The starting design is a 113-residue nanobody directed at a DUF2141 domain-containing protein from Sphingomonadales. Every structure and binding effect described here is computed rather than measured.

Target sequence: MPAPPAGPAASAQAPGETITITVTDLRSAKGIVRACMTADEHSFPRCRGVAGAFGATAQAREGSVSFTFRHVRPGHYAIALLHDENNNGKADRALGMMPREGFGFSRDAKVRMGPPSFSDAALDLGGKDRELTIRMRYML

Starting design: DVQLQASGGGSVQAGGSLRLSCVASQNLNRFFFEGWYRQVPGSQRERVALIQLDSIKYAGSVEGRFTISRDNAKNSIYLQMNNLKPEDSAVYYCRAYGGGDYWGQGTQVTVSS

Computed backbone of the complex, before any changes:
Amino acid sequence: MPAPPAGPAASAQAPGETITITVTDLRSAKGIVRACMTADEHSFPRCRGVAGAFGATAQAREGSVSFTFRHVRPGHYAIALLHDENNNGKADRALGMMPREGFGFSRDAKVRMGPPSFSDAALDLGGKDRELTIRMRYML
Amino acid sequence: DVQLQASGGGSVQAGGSLRLSCVASQNLNRFFFEGWYRQVPGSQRERVALIQLDSIKYAGSVEGRFTISRDNAKNSIYLQMNNLKPEDSAVYYCRAYGGGDYWGQGTQVTVSS
Repeated sequence: MPAPPAGPAASAQAPGETITITVTDLRSAKGIVRACMTADEHSFPRCRGVAGAFGATAQAREGSVSFTFRHVRPGHYAIALLHDENNNGKADRALGMMPREGFGFSRDAKVRMGPPSFSDAALDLGGKDRELTIRMRYML
Repeated sequence: DVQLQASGGGSVQAGGSLRLSCVASQNLNRFFFEGWYRQVPGSQRERVALIQLDSIKYAGSVEGRFTISRDNAKNSIYLQMNNLKPEDSAVYYCRAYGGGDYWGQGTQVTVSS
């Protein structure tokens, strides 16, 4: 009697992991919030055109908004958030000439001299479902 | 400190194209935003295009004709200007902000009808 074929190795996961990001401390309901979650340290904090990156937008709300990314494979990811209060895409003649946007980064990475490095913001995700809270911070 | 060097201005007939370049003395990822501004003598300087992380914004008068971009390997910010109009004639300045507010020296664009 031939032995039954060996069964397939147990799958590490069938659906993939779900990462929920709650963005807090939004100062206004104006505009949109953009989220970028990427494992590519050379593109961080940007996701546009990056293979494997997770990007999303949501309408801003006072207080908080949430993003859900599904099917996240285990990896080392950094998250960057932008609150774009002037979401019409047009440069204003507005006289301060400074953008009035907010930024947030995973691990609450510091923004004193500019966006943080990937290593300062990165954390391990995708090993199981996770919920993260990231504070929006405003330069102006 | 950070220095920005703008170039690529010149004279062109209406309908023509120009590409402006701005080279930073430091890596662009240290900035929260980069952009191009322009000024006509006697007027206030106006924002033309802005990159802020993954967000890109344009003045309404240039939308669809101008494209701002980055090449981080070259520490460079570009403004591709197509279908130029006489109203686009100005001195164009690049700007970067992060740990300070830095401006290029300007490059003249002149569009003749």

Residues are numbered sequentially along each chain, not by an antibody scheme. In the binder's CDR1, F32 rests in a hydrophobic patch around target F103, while binder N29 and E34 engage target R46. CDR2 meets a more polar surface that includes target R48, D84 and E101. CDR3 and nearby framework side chains gather around target M97 and M98. Each trial edits the current lead, the best binder so far.

Q: Binder F32 lies against target F103, V111, G114, P115 and M139. Is predicted binding worse or better with F32→A?

A: Far worse, and the edit is dropped. The binder can no longer be placed reliably on the target. Alanine's methyl group probably cannot cover the hydrophobic surface that the ring occupies.

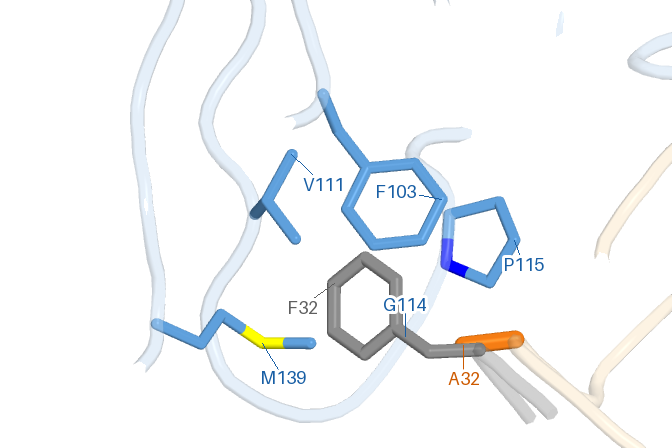
F32→A, with the old side chain gray, the new one orange, and target F103, V111, G114, P115 and M139 blue. Throughout, dashed lines are the polar contacts of just the one model drawn; the text goes by what most predictions agree on, which may be fewer bonds.

Q: Binder F32 fills that patch, while I56 in CDR2 only grazes target R48. Does F32→V + I56→Q leave predicted binding intact?

A: No, it severely impairs modelled binding, and neither edit is kept. No dependable arrangement of the complex emerges. Valine may be too short to replace the ring, although the edits' effects cannot be separated.

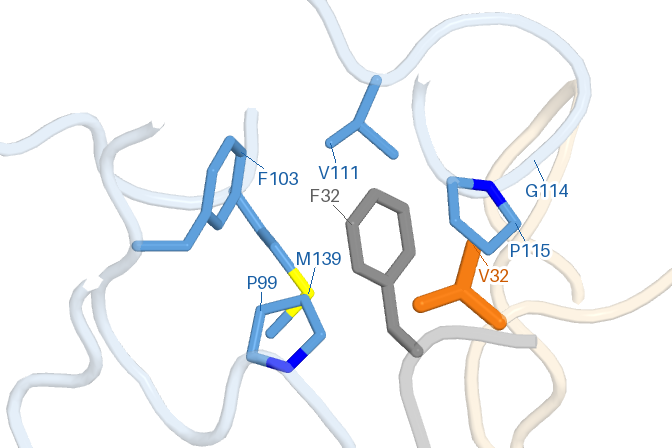
F32→V beside target P99, F103, V111, P115 and M139.

Q: Binder R95, in CDR3, hydrogen-bonds to the backbone of target M97. Does R95→H sacrifice predicted binding strength?

A: No, predicted strength improves, and this becomes the current lead. Histidine makes no lasting target contact. Binder F33 trades target M98 for F103, and binder R47 gains a hydrogen bond to the backbone of target G96. The benefit may be indirect, with a shorter side chain letting its neighbours settle differently.

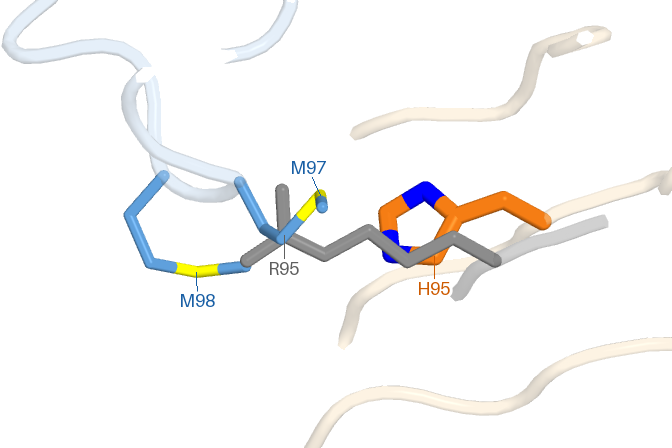
R95→H beside target M97 and M98.

Q: Binder F33, in CDR1, now touches target P99 and F103. Does F33→L cost anything in binding?

A: No cost; predicted binding holds, but without a gain the current lead stays. Leucine retains target P99, and binder R45 reaches target L95, while some contacts with target G89, G96 and M97 disappear. An aromatic ring seems dispensable here.

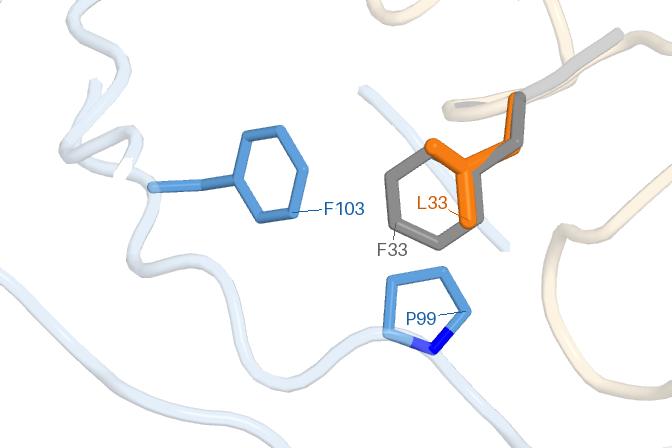
F33→L beside target P99 and F103.

Q: Binder F31, in CDR1, hydrogen-bonds through its backbone to target R46. After F31→W, does the binder bind more or less avidly?

A: Less avidly, by prediction, so F31 stays. Tryptophan merely brushes target R46 and P115. Binder E46 loses its salt bridge to target R93, and hydrogen bonds to target G89 and G96 vanish. The larger ring may nudge the binder out of position.

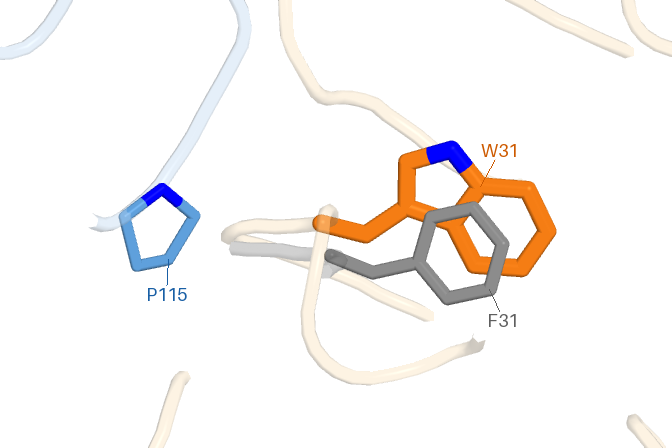
F31→W beside target P115.

Q: Binder N29, in CDR1, hydrogen-bonds to target R46 and the backbone of H42 and F44, and leans on target P45. Is predicted binding worse or better with N29→D?

A: Far worse, and the edit is discarded. The complex has no trustworthy geometry. Aspartate might seem suited to a nearby arginine, but it lacks the amide hydrogens that asparagine probably donates to the target backbone.

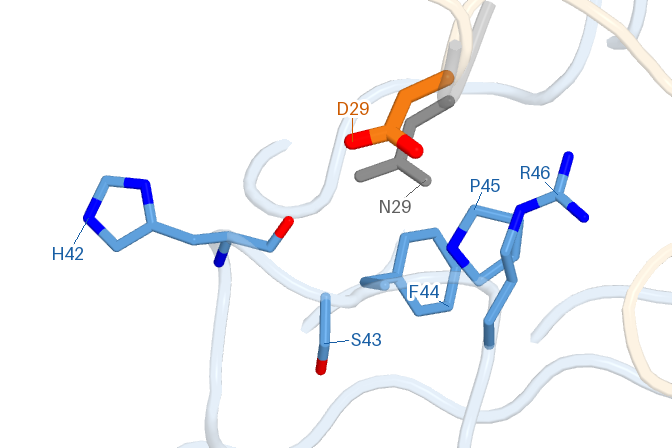
N29→D beside target H42, S43, F44, P45 and R46.

Q: Binder N29 holds the same target loop, from H42 to R46. Does N29→Y leave binding intact?

A: No, predicted binding is badly impaired, and N29 remains. Again the binder finds no reliable placement. Tyrosine is bulky and also lacks the amide, so it presumably cannot reproduce those close hydrogen bonds.

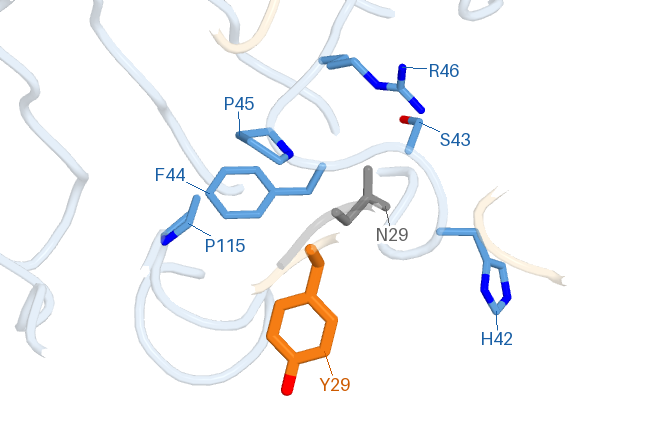
N29→Y beside target H42 through R46 and P115.

Q: Binder F32 occupies its patch, now including target F105, while Y58 in CDR2 pairs backbone to backbone with target G89 and A91. Does F32→L + Y58→W sacrifice binding strength?

A: Yes, much predicted strength is sacrificed, and both edits are dropped. Leucine reaches only target F103, P115 and M139, and tryptophan skims target G89 through A91 without the backbone bonds. Binder N29 and E46 also lose contacts. Either an underfilled patch or disturbed pairing could be responsible.

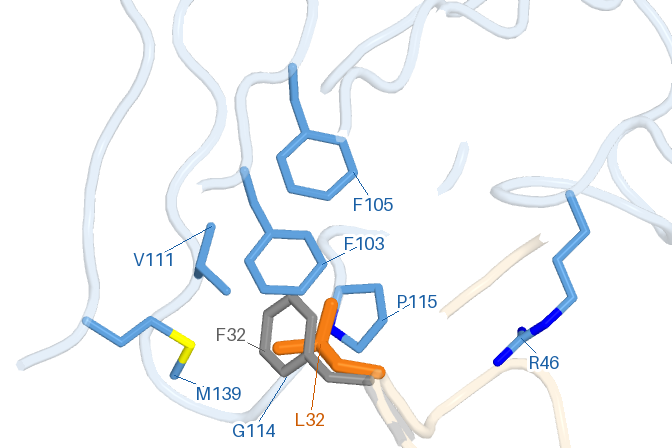
F32→L beside target F103, F105, V111, P115 and M139.

Q: Binder G99, in CDR3, shares a backbone hydrogen bond with target M113. Does G99→L cost anything in binding?

A: Yes, some predicted binding is lost, so glycine stays. Leucine rests against target M113 without the hydrogen bond. Binder Y97 gains target P99, but binder R47 and K57 each give up a contact. Glycine's flexibility may suit this loop better than added bulk.

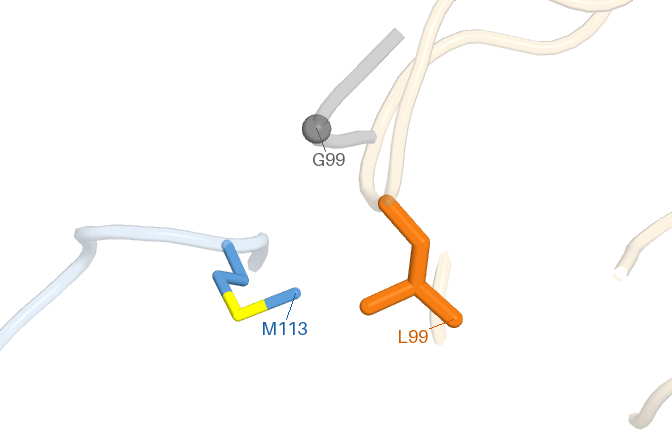
G99→L beside target M113.

Q: In the binder's CDR2, L50 lightly touches target P99, and I56 grazes target R48. After L50→P + I56→R, does the binder bind more or less avidly?

A: Far less avidly, the prediction suggests, and neither edit is kept. The binder shifts, neither new residue holds the target, and binder N29 and E46 lose contacts. Proline may distort the backbone, or arginine may be repelled by target R46 and R48.

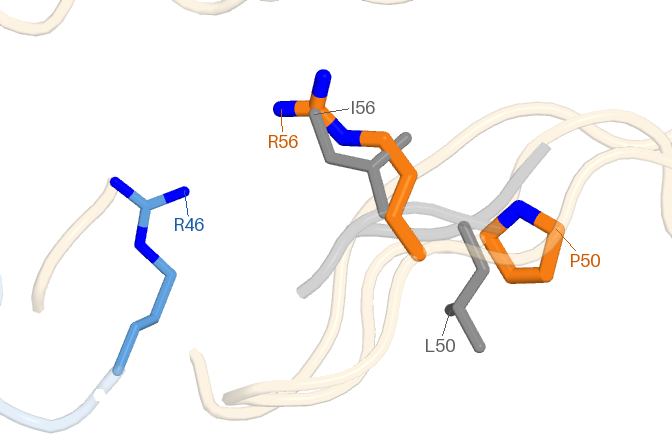
L50→P + I56→R near target R46, with the old binder laid onto the new pose.

Q: Binder K57, in CDR2, forms salt bridges with target D84 and E101, hydrogen-bonds to the backbone of target N86, and lies along target G89 and K90. Is predicted binding worse or better with K57→Q?

A: Worse, so lysine stays. Glutamine manages only a hydrogen bond to target D84, and neighbouring binder Y58 loses its backbone pairing. This acidic site appears to need a positive charge.

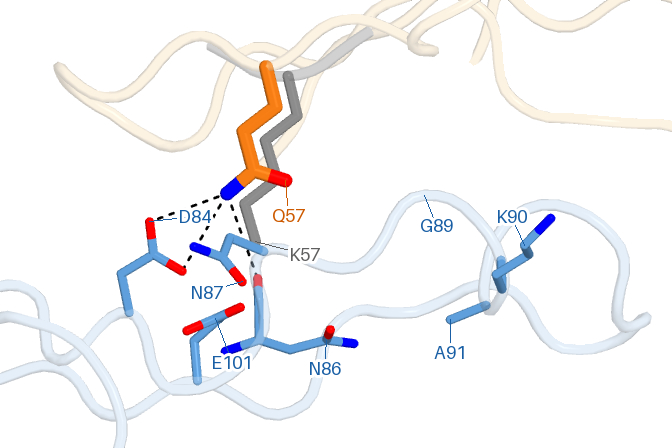
K57→Q beside target D84, N86, G89, K90 and E101.

Q: Binder Q52, in CDR2, rests against target E101. Does Q52→I leave binding intact?

A: Yes, and it improves predicted binding, so the edit joins the current lead. Isoleucine touches target L82 and F103 as well as E101. Covering these hydrophobic strand residues probably outweighs losses elsewhere, including binder E46's salt bridge to target R93.

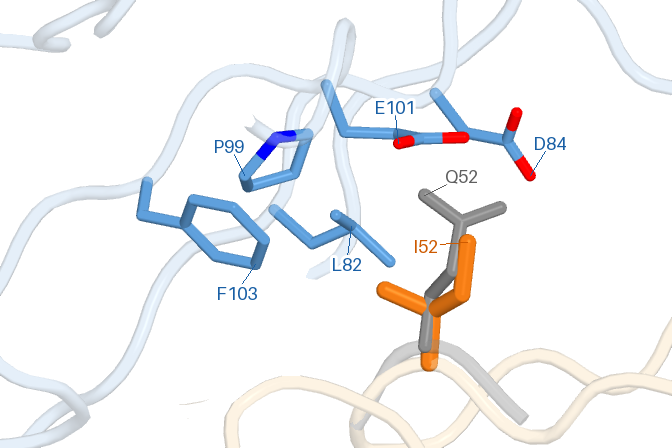
Q52→I beside target L82, D84, P99, E101 and F103.

Q: Binder S55, in CDR2, now hydrogen-bonds to target R34. Does S55→V sacrifice binding strength?

A: No, computed strength improves, and the edit is carried forward. Valine nestles against target R34 and L82, plausibly extending the nonpolar contact made by binder I52. The gain comes despite losing serine's hydrogen bond and the backbone bonds of binder F31 and G99.

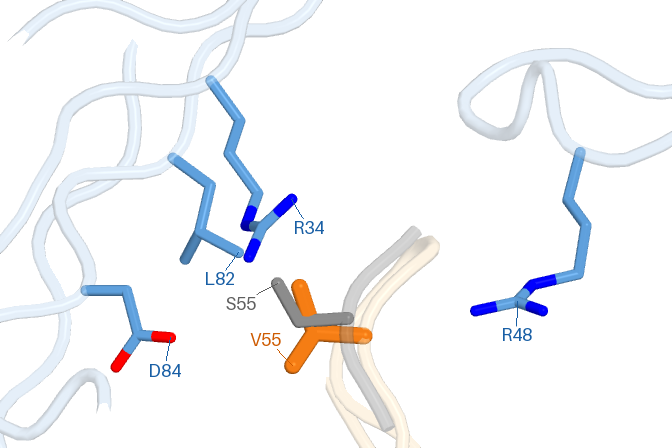
S55→V beside target R34, R48, L82 and D84.

Q: Binder L50 now has no persistent target contact. Does L50→I cost anything in binding?

A: No cost; modelled binding holds, and the current lead keeps leucine. Isoleucine does not engage the target either, which likely explains why this conservative swap matters so little.

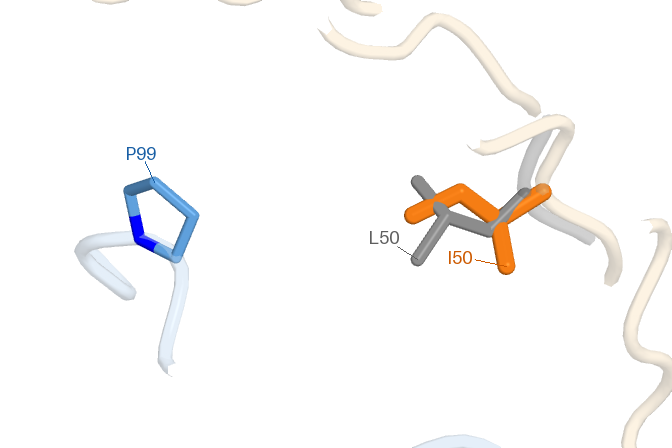
L50→I near target P99.

Q: Binder F33 now lies against target M98 and P99, while D101 in the binder's CDR3 just brushes target M98. After F33→K + D101→N, does the binder bind more or less avidly?

A: More avidly, by prediction, and both edits enter the current lead. Binder K33 takes over the salt bridge to target E101 from binder K57, while N101 makes no stable contact. Binder L50 gains target A91, and binder Y97 leaves target M98. The new charge pairing may help, but so may removing the aspartate's charge, so neither edit can take the credit alone.

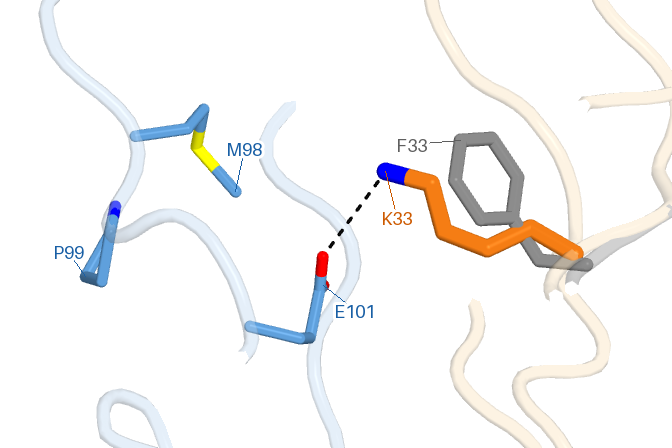
F33→K beside target M98, P99 and E101.

Q: Binder Y58 pairs through its backbone with target A91. Is predicted binding worse or better with Y58→S?

A: Neither; it is about unchanged, and the current lead keeps tyrosine. Serine makes the same backbone hydrogen bond, suggesting that the ring contributes little.

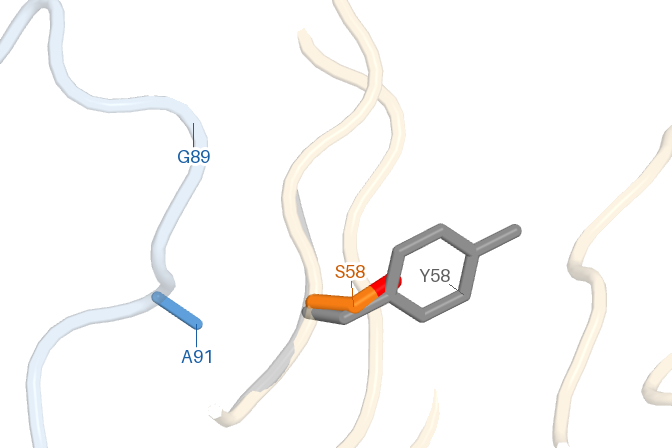
Y58→S beside target G89 and A91.

The best design overall carries F33→K + Q52→I + S55→V + R95→H + D101→N. It is predicted to bind far better than the start, with a confidently modelled interface.

Final design: DVQLQASGGGSVQAGGSLRLSCVASQNLNRFFKEGWYRQVPGSQRERVALIILDVIKYAGSVEGRFTISRDNAKNSIYLQMNNLKPEDSAVYYCHAYGGGNYWGQGTQVTVSS

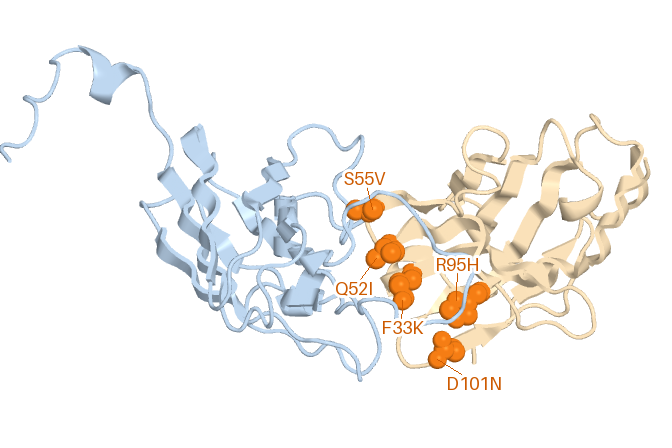
The final complex, with the target pale blue, the binder pale orange, and side chains that differ from the start as orange spheres.

Against this target, the predictions favor phenylalanine at binder position 32 to fill the patch formed by target F103, F105, V111, G114 and P115, and asparagine at binder 29 to hydrogen-bond with the target's H42 to R46 loop. They favor branched hydrophobic side chains at binder 52 and 55, over target L82, and lysine at binder 57 facing target D84. Lysine at binder 33 complements target E101, though its support comes only in combination with N101 on the binder. Histidine is preferred to arginine at binder 95. Binder E34, L53 and D54 also hold the region around target R46, but remain untested.

Binder 58 tolerates serine with its backbone pairing preserved, and binder 50 tolerates isoleucine. The predictions argue against shrinking the binder's F32, replacing its N29 amide, neutralizing its K57, or adding bulk at its positions 31 and 99. Proline at binder 50, glutamine or arginine at 56, and tryptophan at 58 also deserve caution, although each appears only alongside another edit.